# Design review: a nanobody against a bacterial superoxide dismutase

The target was a bacterial superoxide dismutase, possibly a single domain of the full protein.

Target sequence: MKRISMILILLASFLYSHCQIPCGIYDDNAKVKEMLQDVATIKKALNSISELSKKKDAQSYNQLIRWVNNKEAHSQNIIATISDYFLTQRVKESQKDYVQRLKEHHKVIIDAMKTKQNSDMKYANELEKSILKLVK

The site was a mostly helical surface combining charged and hydrophobic side chains, and the binder was a 114-residue nanobody.

Starting design: QVQLVESGGGLVQVGGSLRLSCVVSGSIFGPYLMGWYRQAPGKRREMVADIFSDGSTDYAGSVKGRFTISRDNAKKTSYLQMNNVKPEDTGVYYCRLIQDRNYWGQGTQVTVSS

Co-folded model of the target and the binder:
């Protein structure tokens, strides 16, 4: 009784632990949610950059640099999510729509890169659209 | 829990107009797409119109120039203005919201009569 129960508990723990990082159980919706939250932060950063760029004092300059760095970081988080989660674990050569999936995921990377390189809100809006297109 | 409630469906004469509304309730985080799909009897559900948070839109070719999608972000509401309706516009119209997943409304019937 105890030995069988201990074996079952150990097996359950192994299966659970084995599924935490690259396992057959995925949460694509949670990853999309994370990227959409990154977009919301990018948009907030862009608004703050636009406002602060009109000011000329040292504190406003310091805050502007911090918002640029925040935009860079959140744009990079989206690129990492696409690369490490979606392209590595979810887009597979065996899928009938494999090429379309590759194009859609690469489009997100391109759009995220453009939000790093630019301060225009239109790039965050395009990034939002390409992320939403991943939702089936 | 996100819920979508359509309204405004009903009977409309050919060449007439009708306005559908979809109100979003529940928890919403960050950006989302709103849209309208329709299903005619014996046919598959098809896209009618989409509207993004920046106001940009896409339309099915069969409705372009006749239907207009709009949204009020403050009210979390989308509208489908249906003008110059045709018999082929008859069907159940579903509100769609895309965020981290798809959300669908219960549908509202539109019947175009001569």

On the target, the site comprised N29, V32, K33 and L36 in one helical stretch, N125, E128, K129, L132 and K133 in another, and the loop residues V135 and K136. Numbering is sequential along each chain and follows no antibody scheme.

All structures and effects on binding were computed, not measured. Each variant was made from the best design so far, called the parent, and compared with it. Replacements always refer to the binder.

## 1. Positions 31, 54 and 101

The first variant combined P to R at position 31, D to N at position 54 and R to N at position 101, one in each binding loop (CDR). P31 had rested against target L36 and E128, D54 had touched target N125 and formed a salt bridge with K129, and R101 had met target N29.

Predicted affinity was far lower, and the starting design was kept. The variant could not be placed reliably on the target. Losing the charge opposite target K129 may have contributed, but the three effects could not be separated.

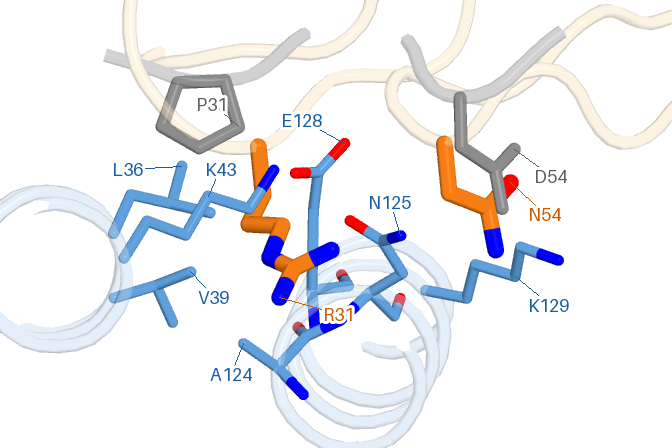
P to R at position 31 and D to N at position 54 are overlaid on the parent's pose, with old side chains gray, new ones orange and target residues, including L36, E128 and K129, blue. In every panel, a dashed line is a polar contact in that particular model; a bond that most other predictions lack is treated as absent in the text.

## 2. Position 29

The only replacement was F to L at position 29 in CDR1, where the ring had lain against target K33 and L36.

The modelled interaction got much weaker, so F29 stayed. No dependable binding arrangement emerged, suggesting that this parent needed the ring's larger surface or flat shape.

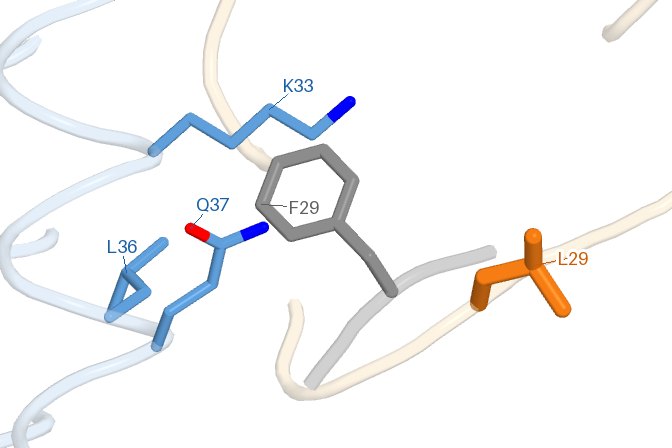
F to L at position 29 is shown with target K33, L36 and Q37.

## 3. Positions 52 and 56

CDR2 received F to I at position 52 and S to R at position 56. Both old residues had engaged target K129, F52 through packing and S56 through a hydrogen bond.

Predicted affinity decreased, and neither replacement was kept. I52 only grazed target E128 and K129. R56 formed a salt bridge with target E126 but brought positive charge close to K129, which lost its bridge to binder D54. Poorer packing and repulsion were both plausible causes.

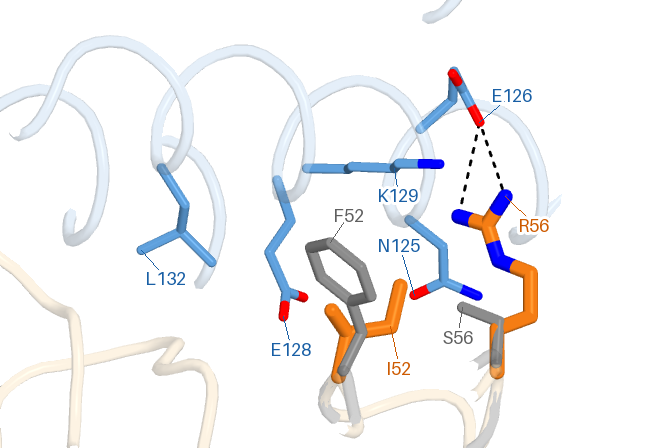
F to I at position 52 and S to R at position 56 appear near target E126, E128 and K129.

## 4. Positions 52 and 58

This variant paired F to Y at position 52 with D to E at position 58. F52 had leaned on target K129, while D58, also in CDR2, had no persistent contact.

Predicted affinity was higher, and the variant became the parent. Y52 kept the contact with target K129 and also reached L132, whereas E58 had no steady partner at this stage. Broader aromatic packing was a likely reason, although neither replacement was tested alone.

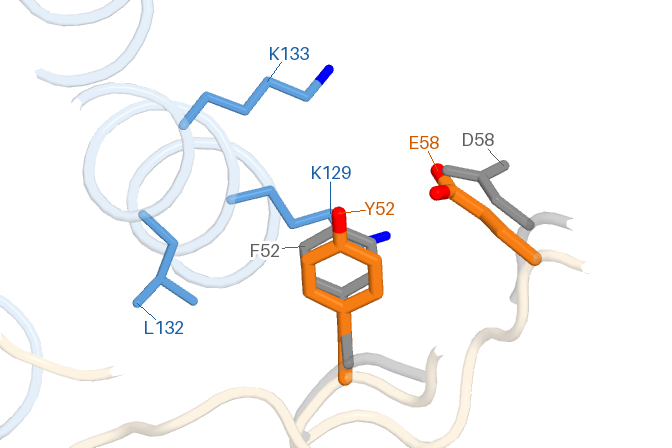
F to Y at position 52 and D to E at position 58 are shown with target K129, L132 and K133.

## 5. Positions 31 and 101

The replacements were P to V at position 31 and R to D at position 101. P31 had contacted target L36 and E128, and R101 had contacted target N29.

Predicted affinity was about the same, and the parent was retained. The binder shifted, leaving neither new residue in steady contact. Binder F29, S53 and D54 lost their contacts with target K33, E128 and N125, respectively. Binder Y32 settled onto target L36, E128 and L132, which may have offset those losses.

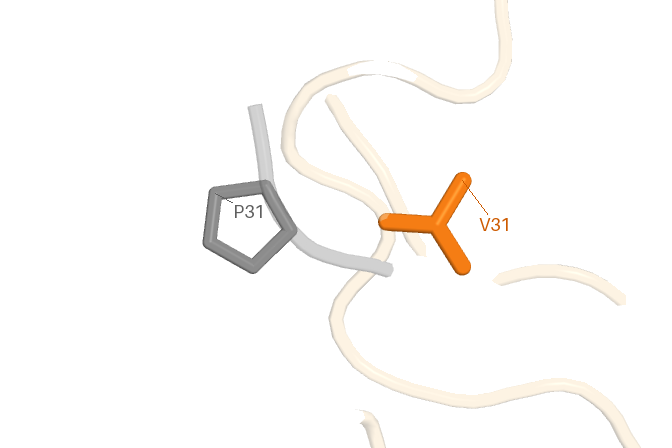
P to V at position 31 is shown with the parent overlaid on the new pose.

## 6. Position 32

Next came Y to R at position 32 in CDR1. The tyrosine had only brushed target E128 and L132.

The modelled interaction got weaker, and Y32 was kept. R32 packed against target L36 and L132 and formed a salt bridge with E128. The binder moved, gaining CDR3 contacts with target L132 and V135, but F29 left target K33 and P31 left target L36 and E128. The rearrangement apparently cost more than the new contacts supplied.

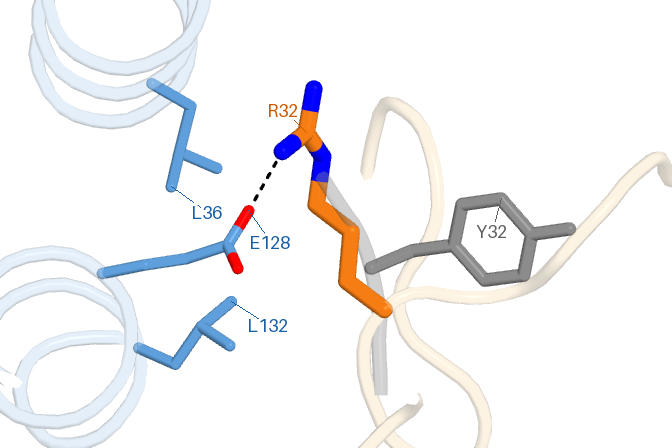
Y to R at position 32 appears with target L36, E128 and L132.

## 7. Position 98

In CDR3, I to V at position 98 shortened a side chain that had rested on target V135.

Predicted affinity increased, and V98 was carried forward. Valine touched the same target residue, so the contacts did not explain the gain. The smaller branched side chain may have fitted more easily.

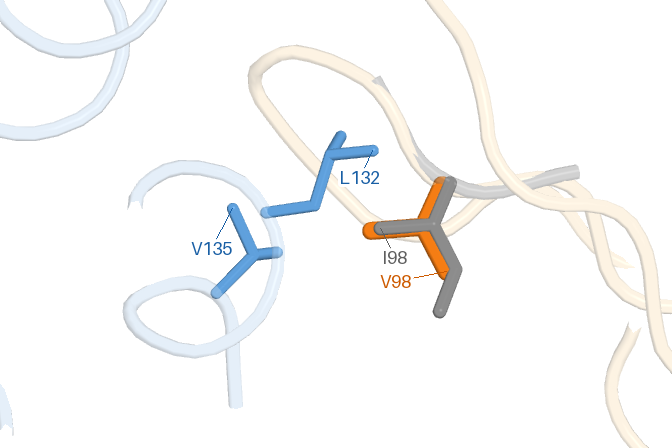
I to V at position 98 is shown beside target L132 and V135.

## 8. Positions 32, 98 and 100

This variant carried Y to L at position 32, V to I at position 98 and D to S at position 100. Y32 had skimmed target E128 and L132, V98 had met target V135, and D100 had lain against target N29, V32 and K33.

Predicted affinity decreased sharply, and the parent stood. L32 packed against target L36, E128 and L132, I98 added target L132, and binder R96 hydrogen-bonded to the backbone of target V135. However, S100 kept only target K33, binder F29 lost target K33 and L36, and binder P31 also lost L36. These losses may have outweighed the added hydrophobic packing.

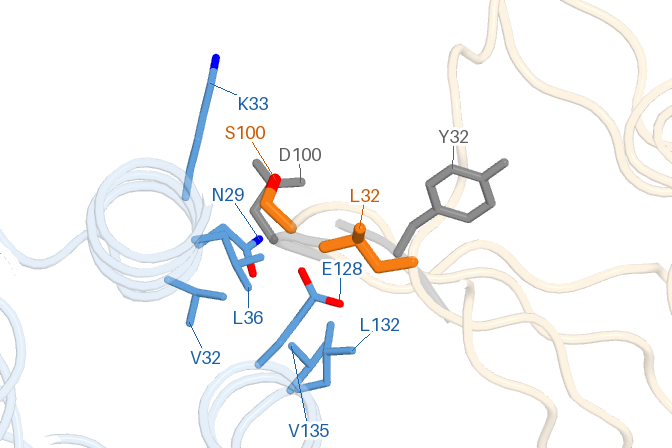
D to S at position 100 and Y to L at position 32 appear with target residues including N29, K33, L36 and L132.

## 9. Positions 100 and 101

D to S at position 100 was combined with R to G at position 101. Both old CDR3 residues had touched target N29, and D100 had also covered target V32 and K33.

The modelled interaction got far weaker, and the variant was dropped. S100 touched target N29 and K33 and made a backbone hydrogen bond to N29, but missed V32. G101 made only glancing contacts, and binder F29 lost target L36. Lost negative charge near target K33, or a floppier loop, could have been responsible.

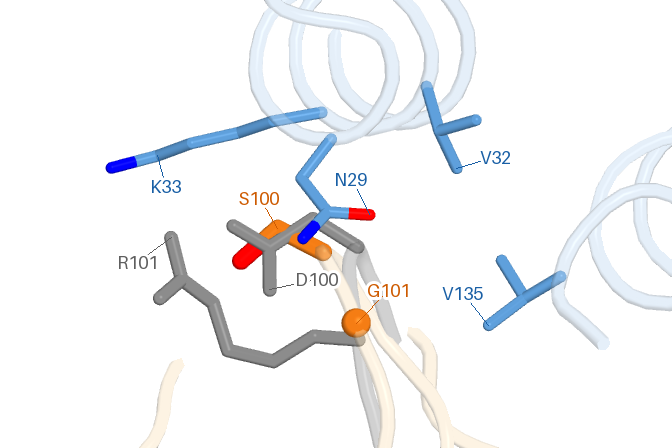
D to S at position 100 and R to G at position 101 are shown with target N29, V32, K33 and V135.

## 10. Positions 100 and 102

Here the replacements were D to L at position 100 and N to D at position 102. D100 had sat against target N29, V32 and K33, and N102 had hydrogen-bonded to the backbone of target K136.

Predicted affinity was much lower, leaving the parent in place. With no trustworthy pose, any explanation was tentative. Leucine may have suited the partly polar patch poorly, and aspartate lacks asparagine's side-chain hydrogen bond donor.

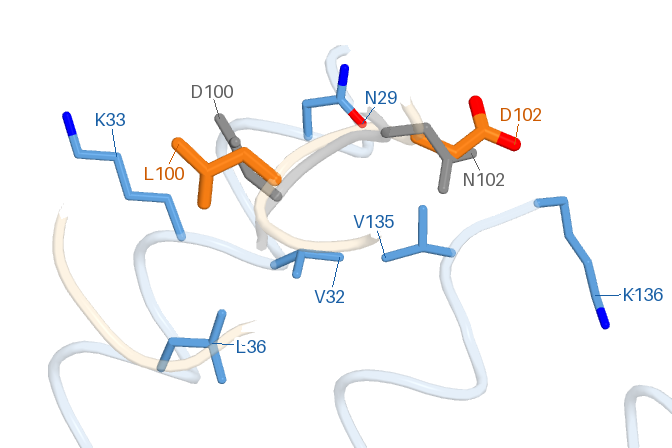
D to L at position 100 and N to D at position 102 appear with target residues including N29, K33 and K136.

## 11. Position 30

The replacement was G to P at position 30, a CDR1 residue without lasting target contact.

The modelled interaction got much weaker, and the parent was kept. P30 had no steady partner either. Binder Y32 gained target L36 and L132, but F29 lost target K33 and L36, P31 lost target L36, and binder R44 approached the like-charged target K96. Proline probably constrained the loop unfavorably in this sequence.

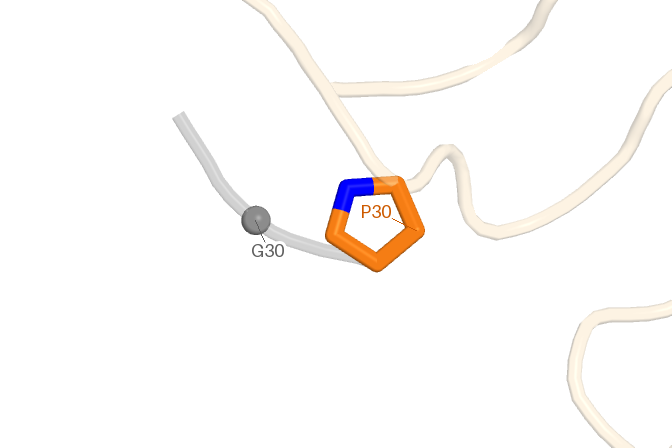
G to P at position 30 is shown with the parent superimposed on the new pose.

## 12. Positions 30, 31 and 102

This variant combined G to P at position 30, P to L at position 31 and N to S at position 102. G30 had lacked a steady partner, P31 had touched target L36 and E128, and N102 had bonded to the backbone of target K136.

Predicted affinity was higher, and all three replacements entered the parent. S102 preserved the hydrogen bond, while P30 and L31 made no persistent contact. Binder Y32 packed against target L36, E128 and L132, as F29 left target K33 and L36 and D54 left target N125. Proline at position 30 may have been easier to accommodate without a second proline beside it, though a contribution from S102 could not be excluded.

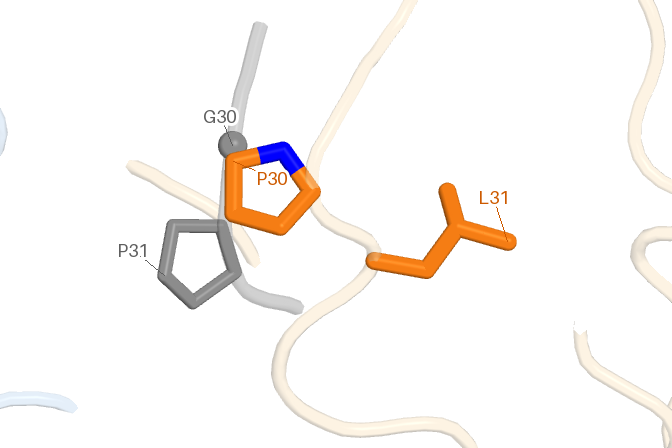
G to P at position 30 and P to L at position 31 are shown with the parent overlaid on the new pose.

## 13. Positions 99, 100 and 102

CDR3 received Q to M at position 99, D to T at position 100 and S to L at position 102. Q99 had lightly touched target V32, L36, L132 and V135. D100 had covered target N29, V32 and K33, and S102 had bonded to the backbone of target K136.

Predicted affinity decreased greatly, and none was kept. M99 remained marginal, T100 retained only target K33, and L102 lost the hydrogen bond. Removing an acid and a hydrogen-bonding group together probably loosened the loop's hold.

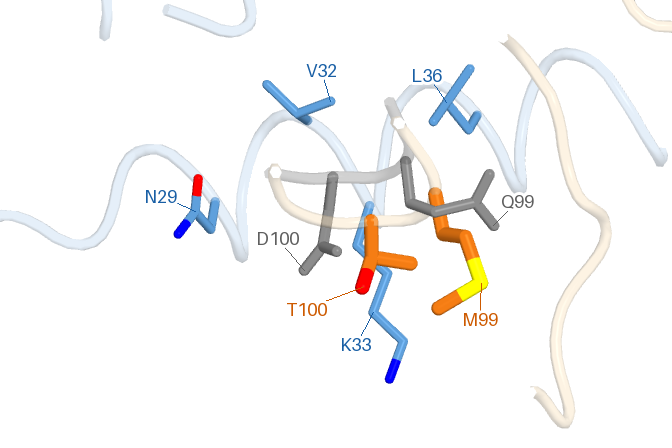
Q to M at position 99 and D to T at position 100 appear with target N29, V32, K33 and L36.

## 14. Position 98

V to I at position 98 enlarged the side chain lying against target V135.

The modelled interaction got weaker, so valine stayed. I98 still touched target V135, but binder S53 lost its hydrogen bond to target E128. The extra bulk may have subtly altered the fit, consistent with variant 7.

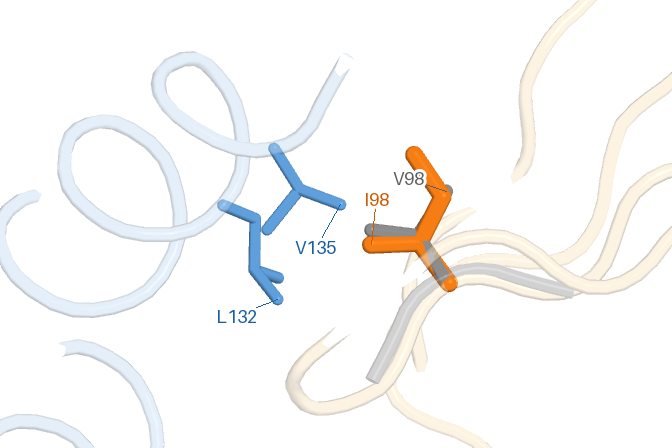
V to I at position 98 is shown with target L132 and V135.

## 15. Positions 52 and 56

The replacements were Y to W at position 52 and S to D at position 56. Y52 had packed against target K129 and L132, and S56 had hydrogen-bonded to target K129.

Predicted affinity was essentially unchanged, and the parent was retained. W52 kept target K129 and exchanged L132 for K133. D56 formed a salt bridge with target K129 but lay near the acidic target E126, so attraction and repulsion may have balanced.

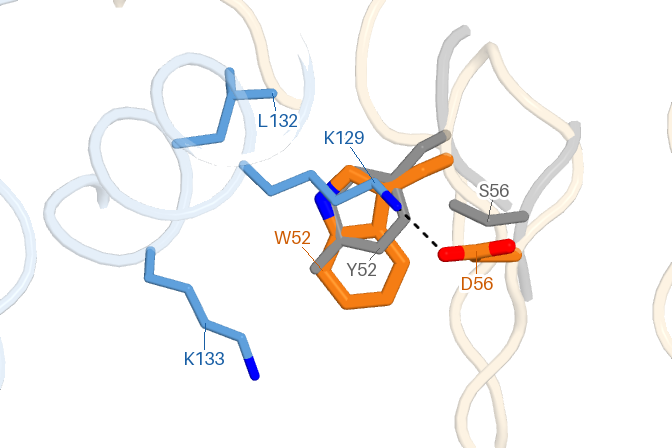
Y to W at position 52 and S to D at position 56 appear with target K129, L132 and K133.

## The best design and what the predictions favored

Variant 12 was best overall, with far higher predicted affinity than the starting design. It carried the new residues P30, L31, Y52, E58, V98 and S102.

Final design: QVQLVESGGGLVQVGGSLRLSCVVSGSIFPLYLMGWYRQAPGKRREMVADIYSDGSTEYAGSVKGRFTISRDNAKKTSYLQMNNVKPEDTGVYYCRLVQDRSYWGQGTQVTVSS

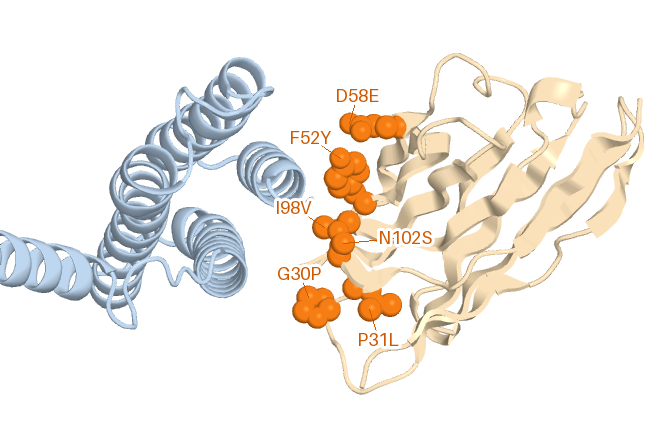
The whole final complex shows the target in pale blue and the binder in pale orange, with side chains that differ from the start as orange spheres.

In CDR2, the predictions favored an aromatic residue at position 52 against target K129 and L132, surrounded by polar and acidic side chains. In the final model, binder D54 and S56 engaged target K129, S53 bonded to target E128, and E58 formed a salt bridge with target K133.

In CDR3, they favored valine over isoleucine at position 98 against target V135, whose backbone also bonded to binder R96. Serine or asparagine at position 102 supplied a hydrogen bond to the backbone of target K136. Aspartate at position 100 appeared worth preserving against target N29, V32 and K33: every variant lacking it had far lower predicted affinity, although each carried other replacements.

In CDR1, they favored an aromatic ring on target L36, first binder F29 and finally Y32, with positions 30 and 31 best considered together. They argued against arginine at position 32, proline introduced alone at position 30 and, less certainly, positive charge beside target K129. Added contacts did not reliably raise predicted affinity when they displaced existing ones.